Antibody variants against UPF0292 protein AF_0905

The starting design was an antibody Fv that sat against helices and loops of UPF0292 protein AF_0905 from Archaeoglobus fulgidus, mainly through its VH domain. All structures and binding effects described here were computed, not measured. Numbering is sequential along each chain.

Target: MEDYKPFFEAIDELKEKSENGWVVVVEGKKDVRSLRAIGVSGEIVVFTGYASTADTLKDRKVIILTDSDAKGMEIEKGLVEALKTYGKIPDVEIKRKIFSNVRKEISKVEEISAFYEKISGIEL

Starting design: VH: EVQLVQSGAEVKKPGSSVKVSCKASGYTFTDEHISWVRQAPGQGLEWMGRIIPSYGFAYYAQKFQGRVTITADESTSTAYMELSSLRSEDTAVYYCAREGYYIQDWYFDYWGQGTLVTVSS VL: NFMLTQPHSVSESPGKTVTISCTRSSGSIDDMYVKWYQQRPGSAPTTVIYEDNQRPSGVPDRFSGSIDSSSNSASLTISGLKTEDEADYYCQSQDSSLSGWVFGGGTKLTVL

Structure prediction before any mutation:
């Protein structure tokens, strides 16, 4: 049986920061639905391009939560660089905490809600 | 309207290099990716590499690693592809294409007109 | 590190339906979205399908895309064939491990 405590702790941290004004950036609408299902209540923004997304978020506290694959890392790196031009350092560590012990089971943000329900036994 | 305008056709000798330009307009240059694709006469499409202008980093197909250099100049909204150590089999039409972001994915939504590079002795 | 295999050519009569296959050699076709491009002679390619089954604005609904996970393949289906559909068609997907793109070998569609 896998130890999923770090996964749940990362989800709790994500929810707490979201409640405290951090904006979560995701790749698409299915990711938004997945995060809402597990209780992320704050603002979620869908990536639309590096410069345009960074401009929208230049005055905000930002968590980048893109998929744990090469595409998601490219978007993360490009958006980190774009936010740097505004002197902003986004949180990229919550994503690593979420996926670090579950990479064999999931790699996409849209998969989080179904996986959470599966391993917790909580219907969402 | 989004446009990608490439530099004109070139005739090159084996062993030389070619640098093709791709000037983008009608969108924010640093929002999207630019890919380079070639097509030899009578052959299929072959991906060469991509640049992410926002980060200034390029990714290359393994076949071209070490021979291709892709760069971008944000101030002119222009991407460049340079292919070195040219051989006759590098004779092809070279396209640039914008990778636009739609519904959680990138795809080649606008293409340049193509640049014919002929390598002959 | 995979290949996308397409039939070299397909042909069908005007008004009929054709399906062009695209089979992934290793890894799952479901890992990354599949795109389809149309290229008429002497022209740059244009996109007819992205995200497996989505059409860009201006592409007729007689073009459709699908995925068959059991055969590890994608398909482009063109119904109500017109002579203007005669072109080369390429599938494309991303290599998630290398941040690169892979094109299929291309399929020449003849409408007769």
């Amino acid at each position: 049986m896998e130890d999923y405590k770090p996964f749940f702790e990362a989800i709790d941290e994500l929810k707490e920061k979201s409640e405290n004004g951090w904006v979560v950036v995701v790749e698409g609408k299915k990711d938004v639905r997945s995060l809402r299902a597990i209780g992320v209540s704050g603002e979620i923004v869908v990536f639309t391009g590096y410069a345009s997304t960074a401009d929208t978020l230049k005055d905000r506290k930002v968590i980048i939560l893109t998929d744990s694959d090469a595409k998601g890392m490219e978007i993360e790196k490009g958006l980190v660089e774009a936010l740097k031009t505004y002197g902003k350092i986004p949180d990229v560590e919550i994503k690593r905490k979420i996926f670090s012990n579950v990479r064999k089971e999931i790699s996409k943000v849209e998969e989080i809600s179904a996986f959470y329900e599966k391993i917790s036994g909580i219907e969402l | 309207e989004v446009q990608l305008v490439q530099s004109g056709a070139e005739v090159k000798k084996p062993g030389s290099s070619v640098k093709v330009s791709c000037k983008a307009s009608g969108y924010t240059f640093t929002d999207e990716h630019i890919s380079w694709v070639r097509q030899a006469p009578g052959q299929g499409l072959e991906w060469m590499g991509r640049i992410i202008p926002s980060y200034g980093f390029a990714y290359y197909a393994q076949k071209f690693q070490g021979r291709v250099t892709i760069t971008a100049d944000e101030s002119t909204s222009t991407a460049y592809m340079e292919l070195s150590s040219l051989r006759s089999e590098d004779t092809a039409v070279y396209y640039c294409a914008r990778e636009g972001y739609y519904i959680q994915d990138w795809y080649f939504d606008y293409w340049g007109q193509g640049t014919l590079v002929t390598v002959s002795s | 590190n995979f290949m996308l295999t397409q039939p070299h050519s397909v042909s069908e009569s005007p008004g009929k339906t054709v399906t062009i296959s695209c089979t992934r050699s290793s890894g799952s076709i479901d890992d990354m979205y599949v795109k389809w491009y149309q290229q008429r002679p002497g022209s740059a390619p244009t996109t007819v399908i992205y995200e497996d089954n989505q059409r860009p604005s201006g592409v007729p609904d007689r073009f459709s895309g699908s995925i068959d996970s059991s055969s590890n393949s994608a398909s482009l289906t063109i119904s109500g064939l017109k002579t203007e559909d005669e072109a080369d068609y390429y599938c494309q997907s991303q290599d998630s491990s290398l941040s690169g793109w892979v094109f299929g070998g291309g399929t020449k569609l003849t409408v007769l």

VH H33, I52, S54 and W106 surrounded target Y50, while VH D31 hydrogen-bonded to the backbone of target Y50, A51 and S52. VH Y101 lay against target F47 and I75. Salt bridges joined VH R50 to target E74 and VH D105 to target K71. Each variant was built on and compared with the best design so far, called the template.

The predicted binding verdict for VH F57Q was steady, and the template was kept. Neither side chain at this CDR-H2 position made a persistent target contact, although several contacts elsewhere came and went.

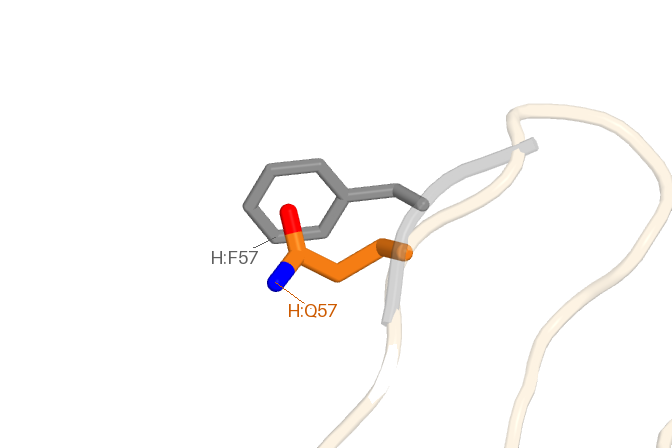
VH F57Q, with the old side chain gray and the new one orange; target residues, blue in close-ups, are too distant to appear. In every panel, a dashed line is a polar contact in that particular model; some don't hold up in repeat predictions, and the text doesn't count them.

With VH F57G, the complex was expected to be about as stable as before, so the template stood. The pose differed, but glycine, like phenylalanine, had no lasting contact with the target, suggesting that the ring contributed little.

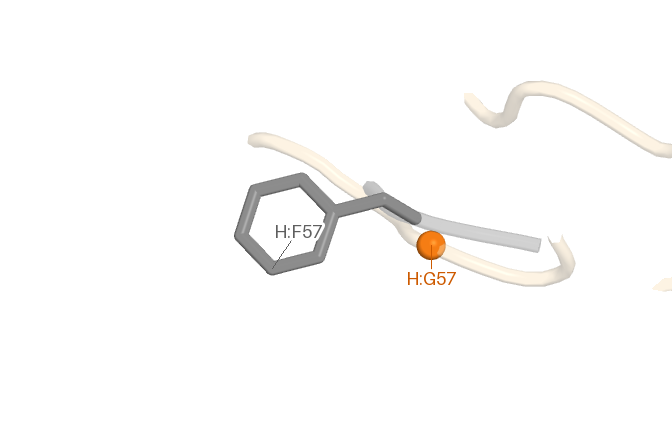
VH F57G, with the old binder overlaid on the new pose and no target residue near enough to draw.

Our calculations indicated that VH F57E strongly favored complex formation, and it became the template. Glutamate gave this idle position a salt bridge to K77 on a target helix. Since the similarly sized but neutral glutamine had not helped, the negative charge was the likely cause.

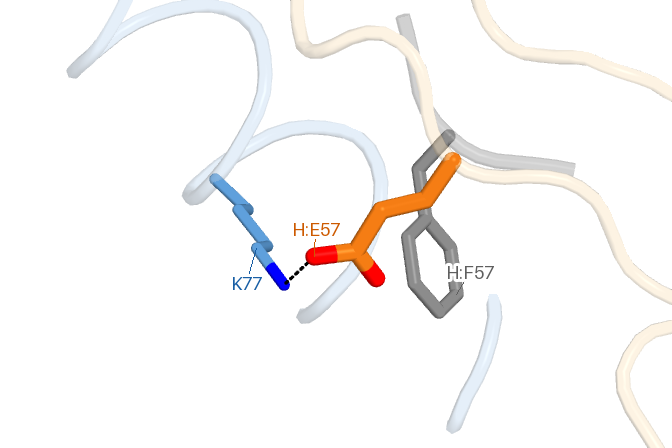
VH F57E with target K77.

In brief, the prediction for VH S54F was far worse. In CDR-H2, serine had touched target Y50 and hydrogen-bonded to the backbone of target G78. Phenylalanine kept Y50 and reached target E81 and A82 but lost G78, and VH D31 and Q104 each lost a backbone hydrogen bond. The ring may have been too large to fit without disturbing other loops.

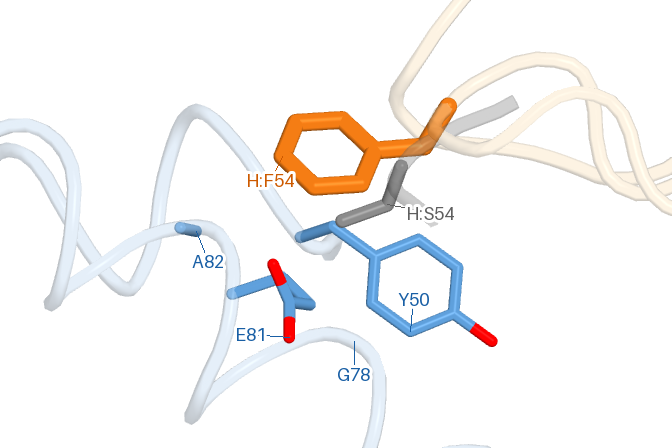
VH S54F with target Y50, G78, E81 and A82.

VH I52F, compared with the template, was predicted to reduce affinity greatly. This CDR-H2 isoleucine had rested against target Y50 and E74. The variant could not be placed reliably, so crowding by the larger ring was only a possible explanation.

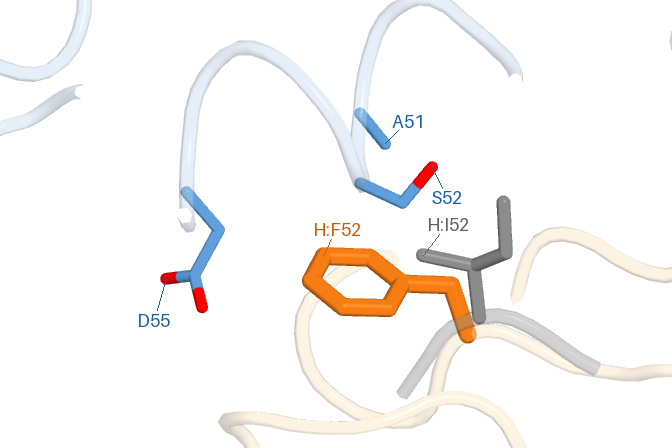
VH I52F with target A51, S52 and D55, the old binder overlaid on the new pose.

With VH S54I, modelled binding went up, and the mutation was carried forward. Isoleucine gave up the serine hydrogen bond but stayed against target Y50 and G78 and added A82. The helix surface formed by glycine and alanine apparently suited a moderately sized aliphatic group better than a small hydroxyl or a bulky ring.

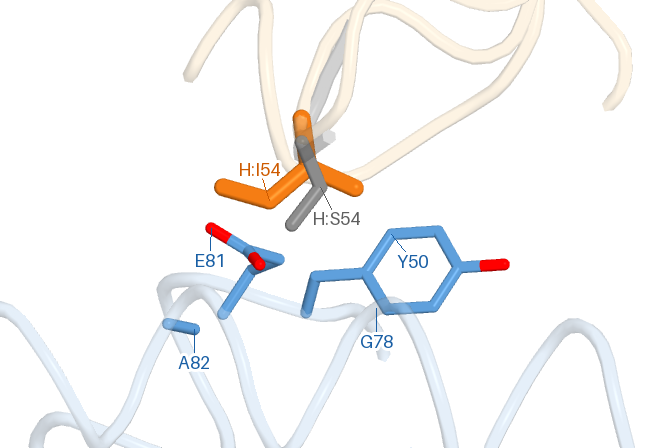
VH S54I with target Y50, G78, E81 and A82.

For VH I52H with VH W106Q, the computed verdict was much weaker binding, and no dependable pose emerged. The isoleucine had contacted target Y50 and E74, and the CDR-H3 tryptophan had covered target F47, Y50, K71 and I75. Polar replacements plausibly undermined this largely hydrophobic packing, though their separate effects were unknown.

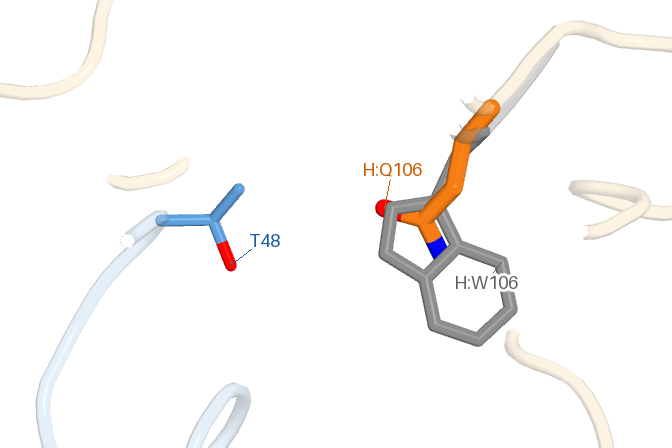
VH W106Q with target T48, the old binder overlaid on the new pose.

Given VH T28L and VH E32Y in CDR-H1, the modelled complex was probably less stable. The original residues had only grazed target A51 and T48, respectively. Leucine now met target S52 and tyrosine hydrogen-bonded to the T48 backbone, but the pose shifted and VH D105 lost its salt bridge to target K71, perhaps outweighing those additions.

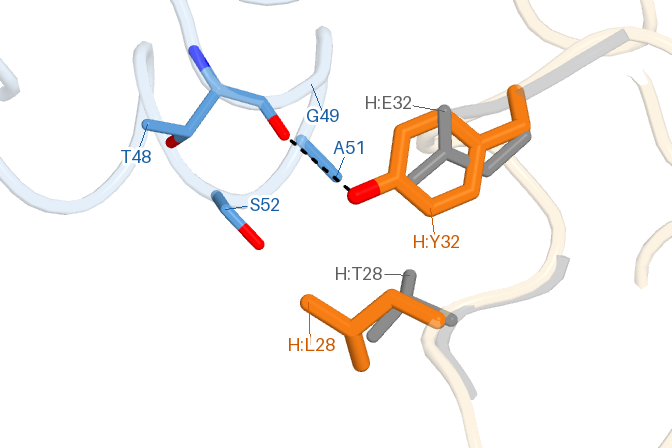
VH E32Y and T28L with target T48, G49, A51 and S52.

Calculations indicated that VH E32F with VH Y101D strongly disfavored complex formation. Phenylalanine settled against target G49. In CDR-H3, aspartate retained contact with target F47 and paired with K71, but lacked the tyrosine's packing against target I75 and its hydrogen bond to the E27 backbone. VH D105 meanwhile lost K71, so the variant may have sacrificed packing merely to exchange salt bridges.

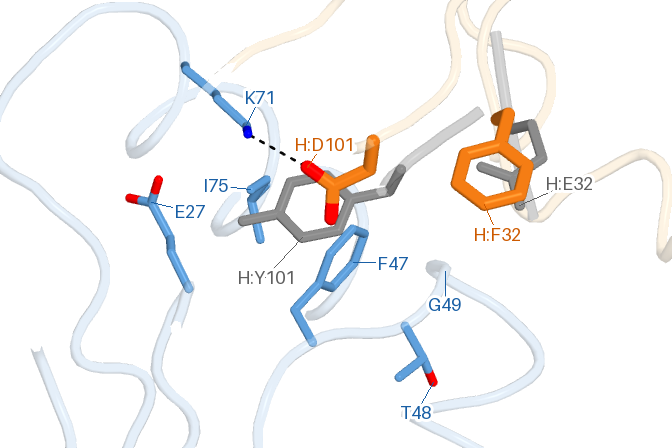
VH Y101D and E32F with target E27, F47, T48, G49, K71 and I75.

In a word, the prediction for VH E32Y with VH I103G was better, and both entered the template. Tyrosine again hydrogen-bonded to the backbone of target T48, while CDR-H3 position 103 only skimmed target E27, G28 and V46 before and after. Glycine might have let the loop relax, but neither mutation was tested alone.

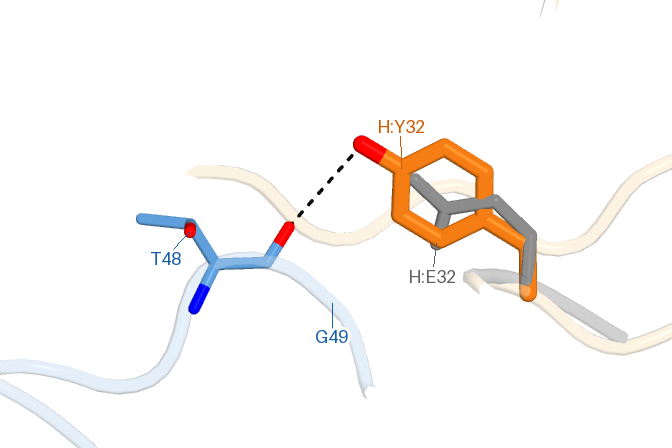
VH E32Y with target T48 and G49.

VH Q104R was predicted to roughly preserve the affinity of the template, which was retained. This CDR-H3 glutamine had contacted target G28 and K30. Arginine instead formed salt bridges with target E27, D31, D67 and E110. However, it also approached the positive target K71, whose bridge to VH D105 disappeared, and these costs may have cancelled the gain.

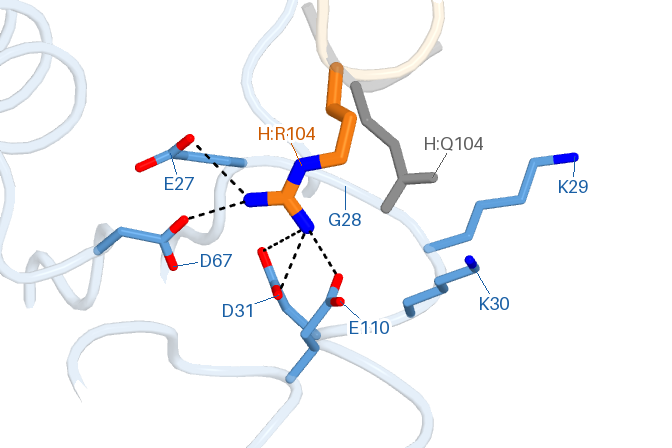
VH Q104R with target E27, G28, K29, K30, D31, D67 and E110.

With VH D31W and VH G103M, predicted binding fell sharply, and the placement of the antibody became uncertain. The CDR-H1 aspartate had hydrogen-bonded along target Y50 to S52, a role for which tryptophan is poorly suited. Methionine also added bulk where glycine had made only glancing contact, so either mutation could have contributed.

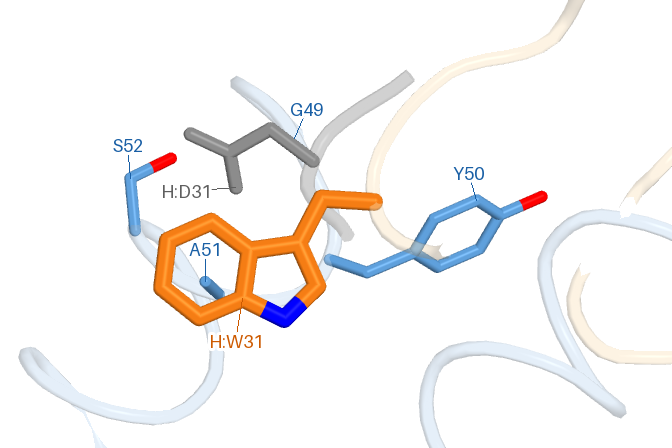
VH D31W with target G49, Y50, A51 and S52.

The predicted verdict for VH Q104K with VL M32E was improved binding, and the pair was adopted. Lysine exchanged the glutamine contacts at target G28 and K30 for packing against target E27 and salt bridges with target D31, D67 and E110. In CDR-L1, glutamate formed a salt bridge with target K71, which methionine had simply leaned against. Matching both charges probably helped, although the credit could not be divided.

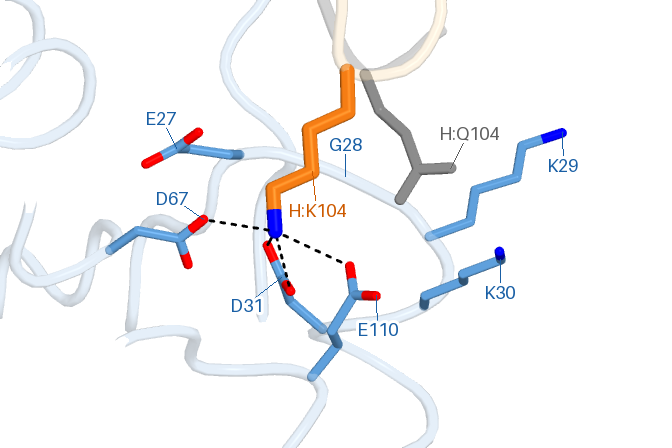
VH Q104K with target E27, G28, K29, K30, D31, D67 and E110.

On acquiring VH D31W and VL E32D, the antibody was expected to form a far less stable complex. Tryptophan lay against target Y50, A51 and A82 without the hydrogen bonds of VH D31, and the shorter VL aspartate no longer held target K71. The pose shifted, and VH Y32 and Y101 lost their hydrogen bonds to the target backbone. Both mutated positions may have served as anchors.

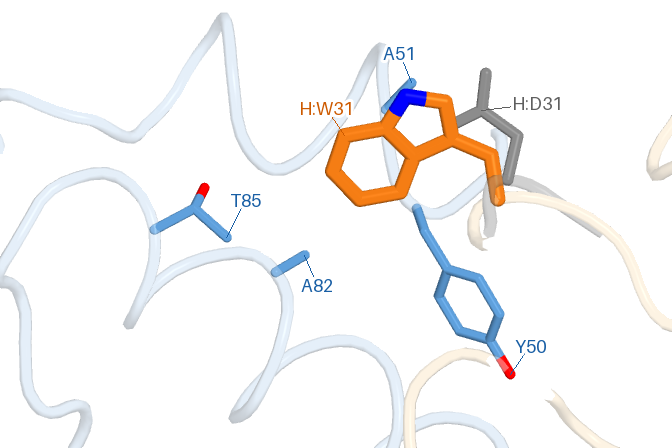
VH D31W with target Y50, A51, A82 and T85, the old binder overlaid on the new pose.

Our calculations indicated that VH Y32N was about neutral toward complex formation, leaving the template unchanged. Asparagine lost the hydrogen bond to target T48 and only brushed Y50, while VH H33 and VL L98 gained contacts. That bond therefore seemed dispensable, and the earlier gain may have owed more to removing the glutamate or to VH I103G.

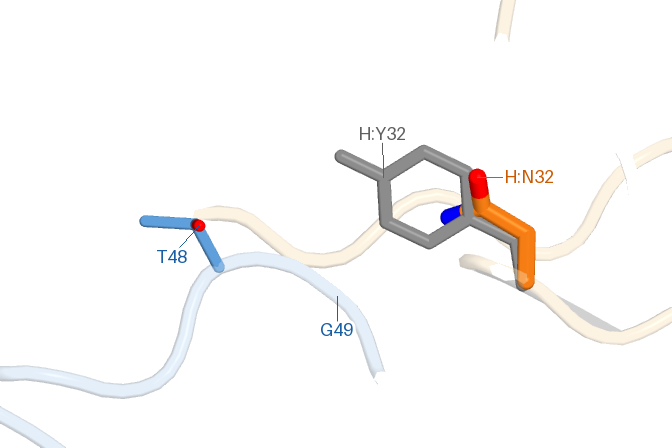
VH Y32N with target T48 and G49.

The best design carried VH E32Y, S54I, F57E, I103G and Q104K together with VL M32E. It was predicted to bind far better than the starting design, through a confidently modelled interface.

Final design: VH: EVQLVQSGAEVKKPGSSVKVSCKASGYTFTDYHISWVRQAPGQGLEWMGRIIPIYGEAYYAQKFQGRVTITADESTSTAYMELSSLRSEDTAVYYCAREGYYGKDWYFDYWGQGTLVTVSS VL: NFMLTQPHSVSESPGKTVTISCTRSSGSIDDEYVKWYQQRPGSAPTTVIYEDNQRPSGVPDRFSGSIDSSSNSASLTISGLKTEDEADYYCQSQDSSLSGWVFGGGTKLTVL

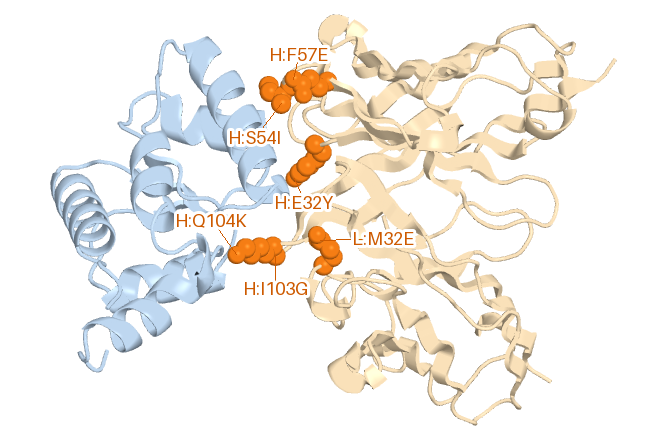
The final complex, with the target pale blue, the binder pale orange and side chains that differ from the start as orange spheres.

Overall, the predictions favored a hydrophobic center, with VH I52 and the aromatic VH Y101 and W106 together covering target F47, Y50 and I75, and a medium aliphatic residue at VH 54 against target G78 and A82. Around it they favored aspartate at VH 31 for backbone hydrogen bonds, and complementary charges: glutamate at VH 57 for target K77 and, as a pair, lysine at VH 104 for the target's acidic cluster with glutamate at VL 32 for target K71. VH 32 accepted tyrosine or asparagine alongside glycine at VH 103. The predictions argued against phenylalanine at VH 52 or 54 and, on evidence from paired mutations only, against tryptophan at VH 31, small polar replacements for VH Y101 or W106, and a shorter acid at VL 32.